Q: A cysteine sits in a loop at this site, right beside an aspartate. What protein does it belong to?

A: A polyphosphate polymerase domain-containing protein from a Saprospiraceae bacterium. The structures and outcomes we discuss are all computed, and none has been confirmed by experiment.

Q: The target sequence, possibly just one domain, is: MPRYERKYRIDQLEPGLIEQWVRHHPASFRPLHPERQINNVYFDTCDLAAYQQNLMGVADRRKIRLRWYGEGATRMNAAQLEIKSRSNETGSKEVILLGDVEWSDWSKLLKQVQRLQPSQELLPVLSNSYRRKYYGTGDRHFRLTVDRQLTYRGLWLHAGAPDERLFARDPVAEEGVTIVELKYEQSLDDRADHILQYIPFRQSRNSKYVNGVQLLYG

The starting design, a 65-residue minibinder, is: VDFEKLVNSSDEELLAFYRERLEPAIRAGTAFAPDSEFNPANMSIVDKFRFQYALYRIEKLLAAQ

Here is the predicted structure of the unmutated complex.
């Protein structure tokens, strides 16, 4: 089933006010599971093909990222490779579960990433991290996330693994930014109108990857 | 500089670019002048990445000699 994802970039509001808005929304959003830190490494070609595709919003676009969870930097807990593909309005997401991965296995991981796109070299461009809160309606058909404390670190042409030494360095932060995402099946768009009319923020096309590249390298 | 062409150049073409264009600008002290074609401040984000990758390749090629 096709799914809509609606993003809202919110500057200059206290995160607490945004969370109060979620809690008082007439759709009765409730927490789905505990807040956690999300960490990613994004991969791209030397021409930044994925960056360009996503910046321009072209019909066919692809993103490849390594994702893991938790605040510790000694290893990658519950790691997964994600291949997000879009063709016009429809999208798919392929997930390869890796489990807990040690930084000493970084070279093996890079070979696995490269096998996803044998025709062009893929290189780490940046890492990011943020805190995500998870909400949903009682029937779980409408899922809403609130992302805060977005930080970015550059990886372009760095030798070796982005291990705890990288994460000990001060990141670049997107100060005062909260990202809200609403996800639901396209078939539920009529029900979504009742949710959307109580969202006072302007919808955004921004991606965290595009924003990270611009912040770190612009 | 056509950075898309540069980053996709052969090893020989890339070394020629270094010897004929980049190295002379570095020796002259002009490579990072405000209006230099080699100054990253004058490049798009994508061209910065292309140039940095080209420099990475040049360094490896020179070290192999």
């Amino acid at each position: 089933m096709p799914r809509y994802e609606r993003k809202y970039r919110i500057d200059q509001l206290e995160p607490g006010l945004i969370e109060q808005w979620v809690r008082h929304h007439p759709a009765s959003f409730r927490p789905l599971h505990p807040e956690r830190q999300i960490n990613n490494v994004y991969f791209d070609t030397c021409d930044l093909a994925a960056y360009q595709q996503n910046l321009m919003g072209v019909a066919d676009r692809r993103k490849i990222r390594l994702r893991w969870y938790g605040e510790g930097a000694t290893r990658m807990n519950a790691a997964q490779l994600e291949i997000k593909s879009r063709s016009n309005e429809t999208g798919s997401k392929e997930v390869i579960l890796l489990g807990d991965v040690e930084w000493s296995d970084w070279s093996k991981l890079l070979k696995q990433v490269q096998r996803l796109q044998p025709s062009q070299e893929l290189l780490p461009v940046l890492s990011n991290s943020y805190r995500r809160k998870y909400y949903g309606t009682g029937d779980r058909h409408f899922r809403l996330t609130v992302d805060r404390q977005l930080t970015y670190r550059g990886l372009w042409l760095h030798a070796g693994a982005p291990d705890e030494r990288l994460f000990a360095r001060d990141p670049v932060a997107e100060e005062g930014v909260t990202i809200v995402e609403l996800k639901y099946e396209q078939s539920l768009d009529d029900r979504a109108d009742h949710i959307l009319q109580y969202i006072p923020f302007r919808q955004s096309r921004n991606s965290k990857y595009v924003n990270g590249v611009q912040l770190l390298y612009g | 500089v056509d950075f898309e062409k540069l980053v996709n150049s052969s090893d020989e073409e890339l070394l020629a670019f270094y010897r004929e264009r980049l190295e002379p600008a570095i020796r002259a002290g002009t490579a990072f002048a405000p209006d230099s074609e080699f100054n990253p401040a004058n490049m798009s984000i994508v061209d910065k990445f292309r140039f940095q990758y080209a420099l990475y390749r040049i360094e490896k090629l020179l070290a192999a000699q």

How do they meet?

A: Mostly through the binder's third helix, from I45 to Y56, with V7 of its first helix touching the target's C46. Each trial changes the binder and is compared with the reference, the best design so far.

Q: In the first trial, how does I45V/R50H fare against the reference?

A: It is predicted to fare far worse, with no reliable binding arrangement. On the binder's third helix, I45 rests against the target's Q214, Y217 and G218, and R50 forms a salt bridge with the target's D47. Valine is shorter and histidine mostly uncharged, so either could be responsible.

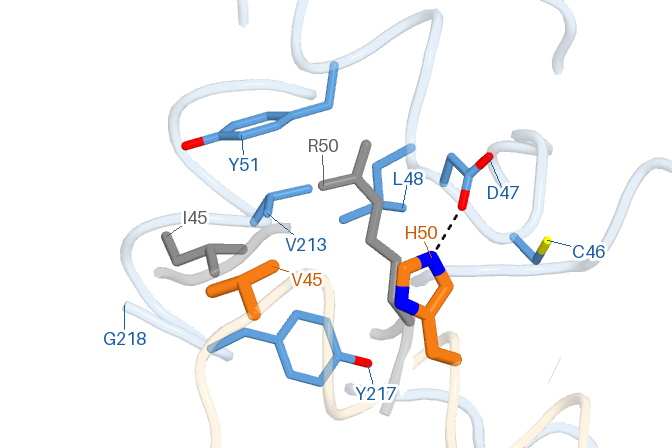
I45V/R50H near the target's D47, Y217 and G218, with old side chains gray, new ones orange and target residues blue. Here and below, any dashes link polar atoms that lie close in one sampled model; a bond that most other predictions lack is treated as absent in the text.

Q: If I introduce I45F/F49I, does binding go down?

A: Yes, predicted binding drops sharply, and the model cannot place the binder with confidence. The binder's F49 normally lies against the target's L48, V125, W156 and Y217. Isoleucine may fill that hydrophobic patch poorly, or a ring at 45 may crowd its neighbors.

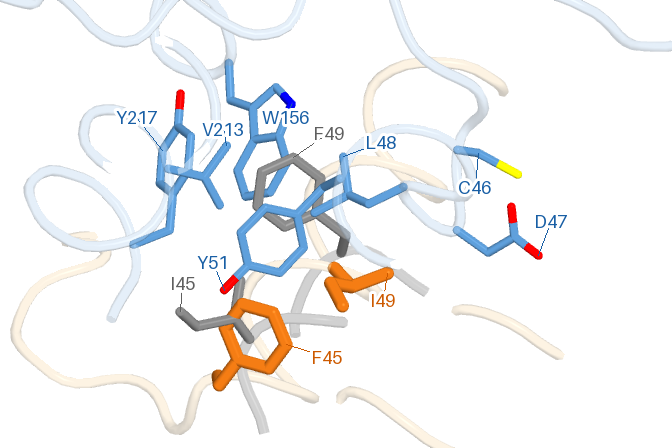
I45F/F49I with the target's L48, W156 and Y217.

Q: Is V7I/V46F/Y53L harmful or helpful?

A: Very harmful, the prediction suggests, and no dependable complex emerges. The binder's V46 fits against the target's D47, L48, Y51 and Q52, where phenylalanine may be too bulky. The binder's Y53 and V7 both touch the target's C46, and leucine cannot keep Y53's hydrogen bond to the target's E121.

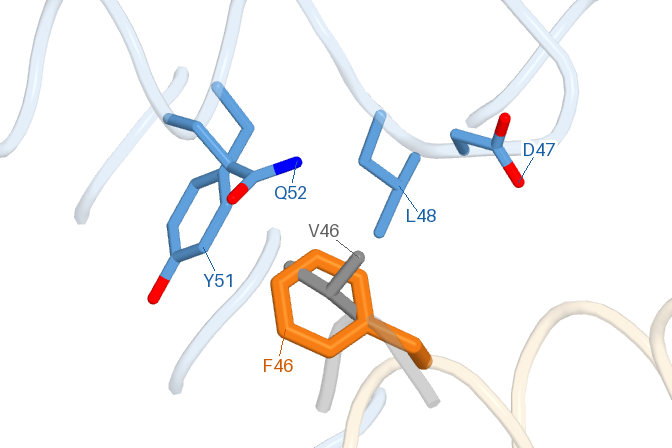
V46F among the target's D47, L48, Y51 and Q52.

Q: How does V7Q/R50Y compare?

A: Far worse in the prediction, again without a trustworthy docking. Glutamine puts a polar group where valine touches the target's C46, and tyrosine removes the positive charge facing the target's D47. Both plausibly hurt.

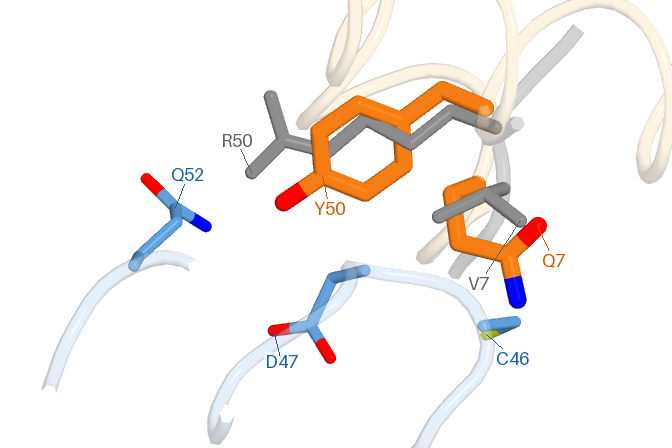
V7Q/R50Y beside the target's C46 and D47.

Q: Does binding go down with R50H/Q52R?

A: Yes, it is predicted to drop. The binder's H50 hydrogen-bonds to the target's D47 in place of the salt bridge. Further along the helix, R52 touches the target's W156 and L157 but lacks glutamine's hydrogen bond to W156. The binder's V46 and F49 also lose some packing, which suggests a looser fit.

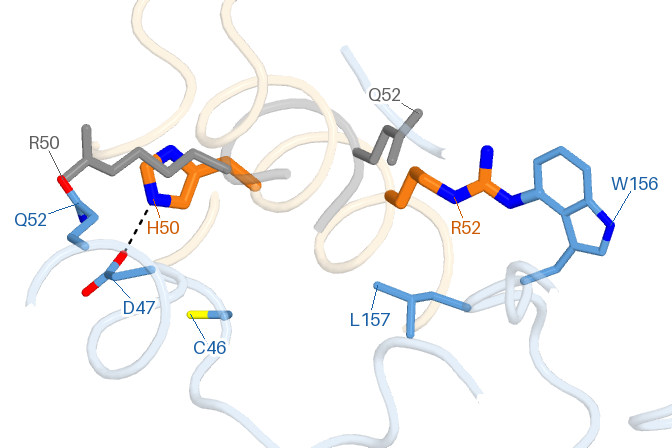
R50H/Q52R with the target's D47, W156 and L157.

Q: Is V46L/R50L harmful or helpful?

A: Harmful, by the prediction, and the binder's placement is uncertain. Leucine at 50 cannot pair with the charge of the target's D47, while leucine at 46 may not fit valine's spot beside the target's Y51.

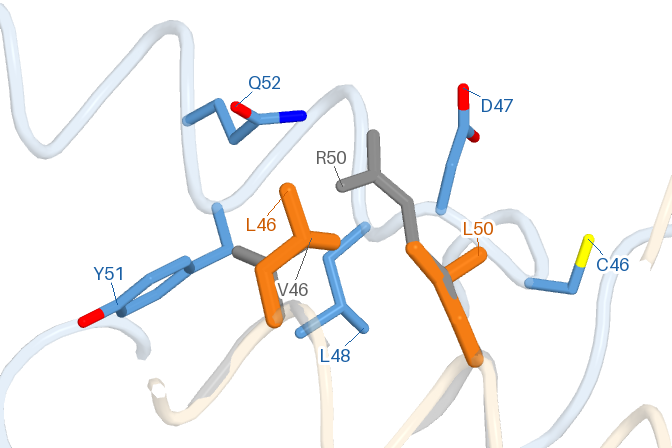
V46L/R50L near the target's D47, L48 and Y51.

Q: How does Q52E fare?

A: It is predicted to fare better and becomes the reference. Like the glutamine, the binder's E52 packs against the target's W156 and hydrogen-bonds to it. A charged carboxylate may accept that bond more strongly, but the contacts themselves don't explain the gain.

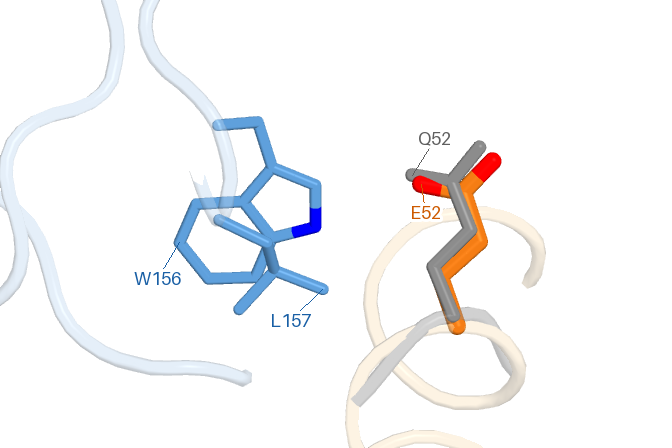
Q52E beside the target's W156 and L157.

Q: If I add I45L/F49M/R50F, does binding go down?

A: Yes, steeply, according to the model. The binder's L45 touches more of the target, adding V213 and Y217, but M49 loses the target's V125, and F50 only leans on the target's D47 and L48. The added nonpolar contact seems not to make up for the lost ring at 49 and salt bridge at 50.

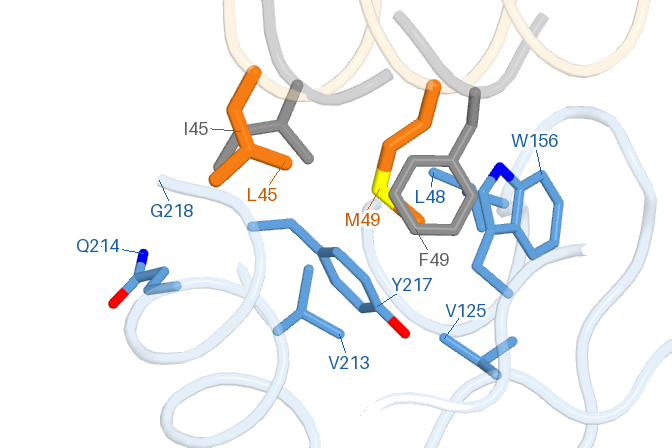
I45L/F49M with the target's V125, W156, V213 and Y217.

Q: Is F49Y harmful or helpful?

A: Neither, apparently: predicted binding is about the same, so the reference stays. Tyrosine keeps the target's L48, V125 and Y217 and trades W156 for C46, while the binder's V46 loses the target's L48. The patch seems to accept either ring.

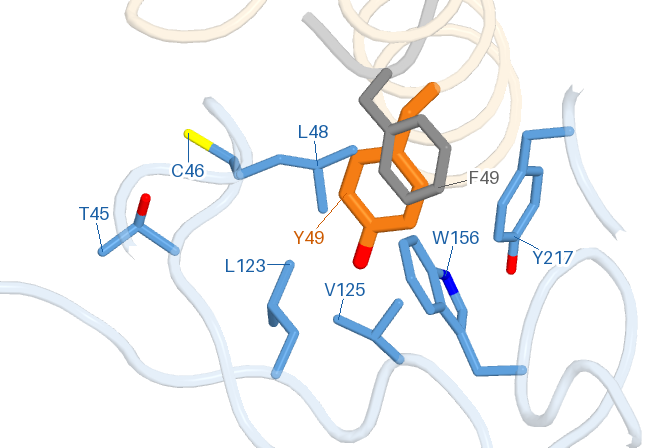
F49Y among the target's C46, L48, V125, W156 and Y217.

Q: How does A25L/N39S compare?

A: It comes out better in the prediction, and both changes are carried forward. Binder position 25 is in the second helix and 39 in a loop, and neither steadily touches the target before or after. An effect on the binder's own fold is possible, but the contacts offer no explanation.

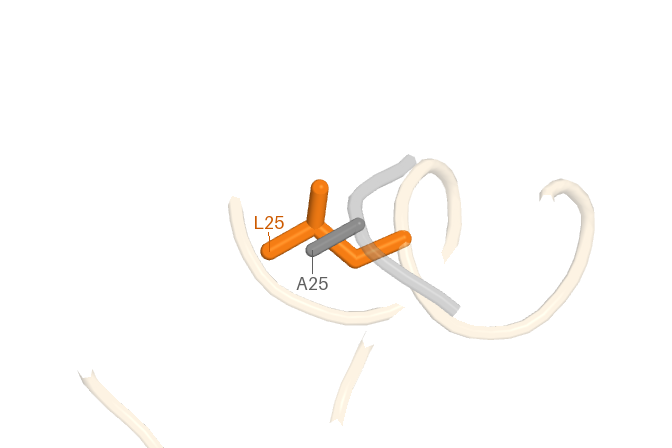
A25L, with no target residue close enough to draw.

Q: Does A54V lower binding?

A: No, predicted binding holds steady, and the change is not kept. Position 54 is on the binder's third helix, but neither alanine nor valine makes lasting contact with the target.

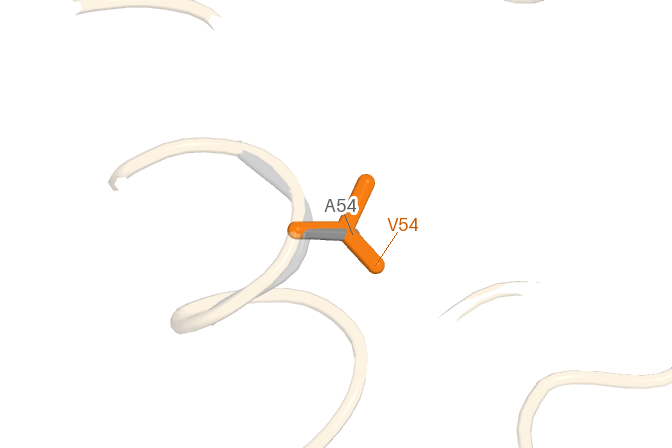
A54V, with no target residue in drawing range.

Q: Is R50M/E52M harmful or helpful?

A: Harmful, the model indicates. The binder's M50 still touches the target's D47 but forms no salt bridge, and M52 exchanges the hydrogen bond to the target's W156 for packing against L157. Methionine offers length without charge, which probably suits these polar partners poorly.

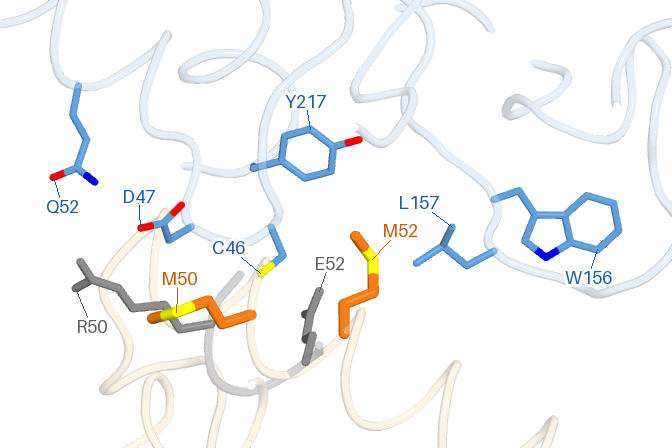
R50M/E52M with the target's D47, W156 and L157.

Q: How does N8D fare?

A: About equally in the prediction, so the reference is unchanged. N8, on the binder's first helix, only grazes the target's D47. Aspartate brings two negative charges close together, but perhaps too near the interface's edge to matter.

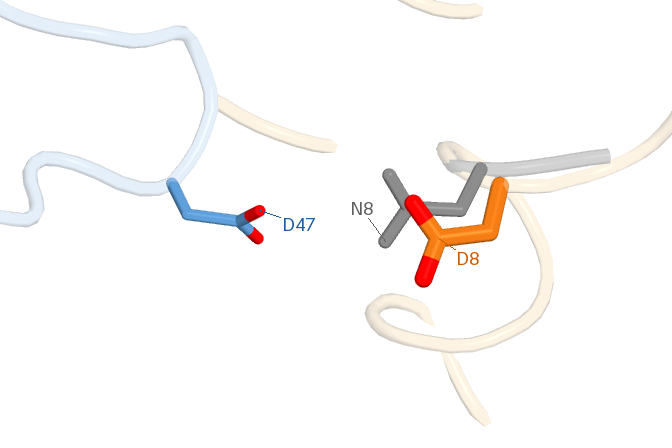
N8D near the target's D47.

Q: If I introduce V46T/F49I/E52N, does binding go down?

A: Yes, the predicted drop is large, and the binder shifts on the target. Its T46 touches only D47, giving up the target's L48, Y51 and Q52. Its I49 loses the target's W156, and its N52 touches L155 instead of hydrogen-bonding to W156. Three neighboring contact positions change together, so none can be singled out.

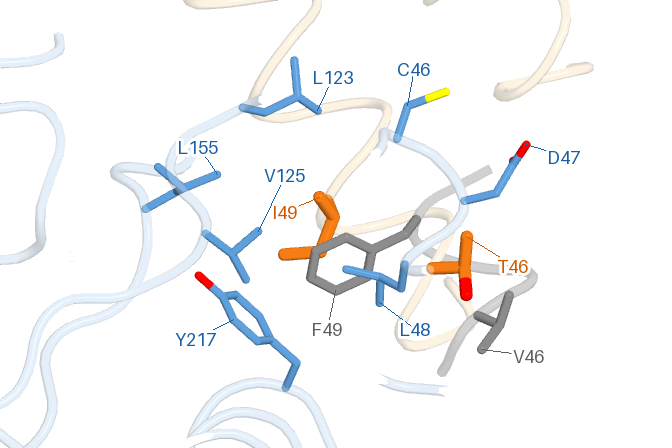
V46T/F49I with the target's D47, L48, V125 and Y217.

Q: Is F49Y/A54V/A63L harmful or helpful?

A: Helpful, by the prediction, and all three join the reference. The binder's Y49 leaves the target's W156 but adds C46 and L123, and the binder's I45 now reaches the target's Y51. V54 and L63, on the same helix, make no steady target contact. F49Y and A54V were each neutral alone, so the gain may come from A63L or from the combination.

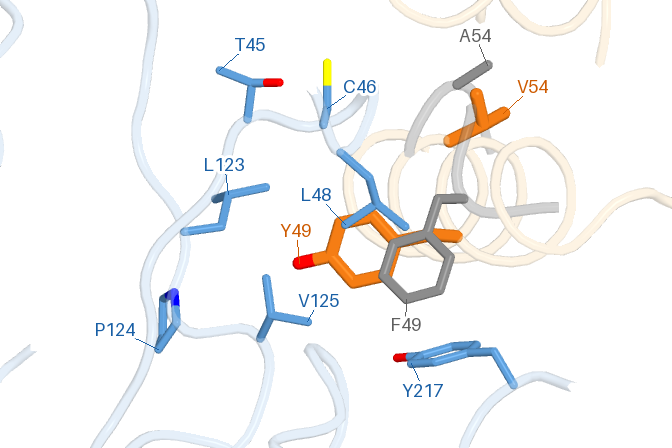
F49Y/A54V with the target's C46, L48, L123, V125 and Y217.

Q: How does M43H/L61A compare?

A: It is predicted to fare better and becomes the reference. Neither binder position, 43 in a loop or 61 in the third helix, steadily touches the target. Elsewhere, the binder's E52 gains a salt bridge with the target's R169 and packs against Y217, while losing a hydrogen bond to L157's backbone. The binder's K48 gains one to the backbone of the target's G218, and its E4 no longer sits near the like charge of D47. The benefit is presumably indirect.

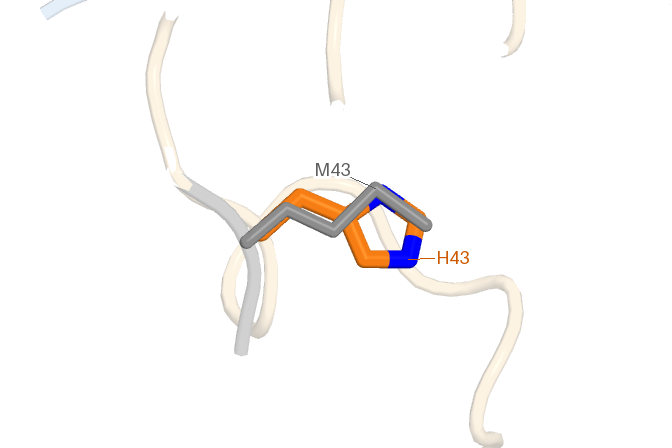
M43H, with no target residue near enough to show.

Q: Does K5R lower binding?

A: No, it is expected to hold steady, and the reference stays. The swap keeps a positive charge on the binder's first helix, out of steady contact with the target. The binder's V46 loses the target's Y51 at no evident cost.

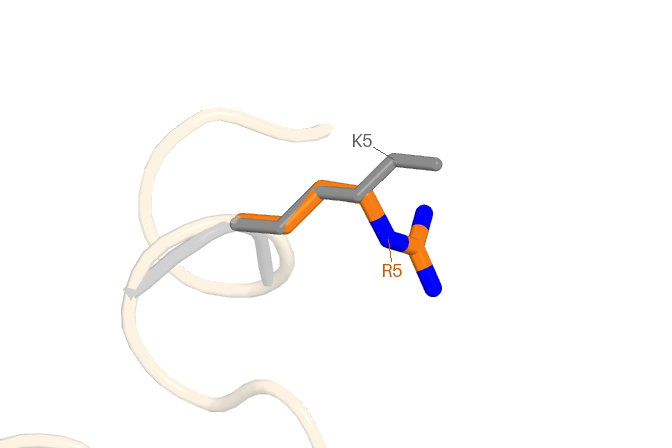
K5R, with no target residue close enough to draw.

Q: Is V46L/K48E/Y56I harmful or helpful?

A: Very harmful in the prediction, leaving no convincing complex. The binder's K48 donates hydrogen bonds to the backbone of the target's Y217 and G218, which a glutamate side chain cannot do. Isoleucine removes the binder's Y56 ring from the target's L157 and H158, and leucine may again fit poorly at 46.

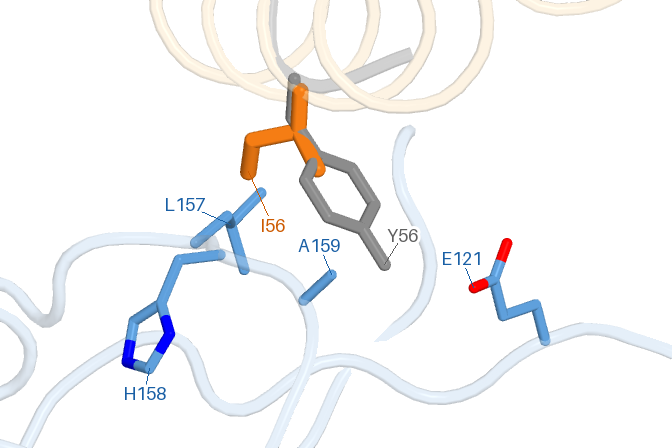
Y56I, laid onto the earlier design's pose, near the target's E121, L157, H158 and A159.

Q: Which design is best overall?

A: The one carrying A25L/N39S/M43H/F49Y/Q52E/A54V/L61A/A63L. It is predicted to bind far better than the start, with a confidently modelled interface.

Its sequence is: VDFEKLVNSSDEELLAFYRERLEPLIRAGTAFAPDSEFSPANHSIVDKYRFEYVLYRIEKALLAQ

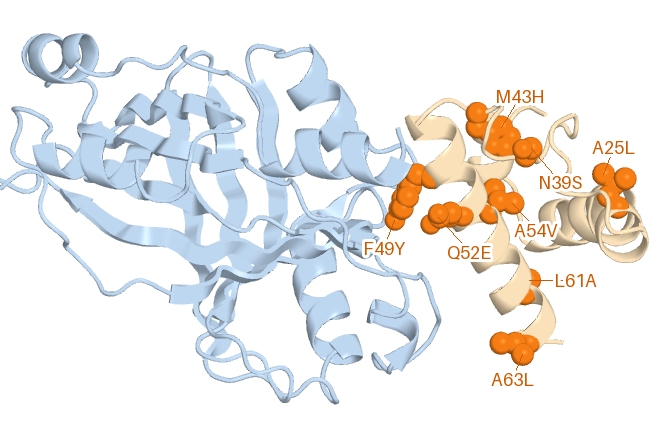
The final complex, with the target pale blue, the binder pale orange and side chains that differ from the start as orange spheres.

Q: What does this target want from a binder?

A: The predictions favor a helix with an aromatic ring at binder position 49, tyrosine or phenylalanine, on the target's L48, V125 and Y217. Beside it they favor branched hydrophobic residues: I45 against the target's Y51 and Y217, and the small V46 against its D47, Y51 and Q52. The binder's Y53 covers the target's C46 and L123 and hydrogen-bonds to E121, while its Y56 lies on L157 and H158.

Around these, they favor matched polar partners: the binder's R50 for the target's D47, K48 for the backbone of Y217 and G218, and E52 for R169. Q52E is the only change with a predicted gain on its own.

They disfavor removing the charge at 50, losing the ring at 49, or replacing 45 or 46, though those changes are only ever tested alongside others. Positions away from the target deserve attention too, since changes there also improve predicted binding.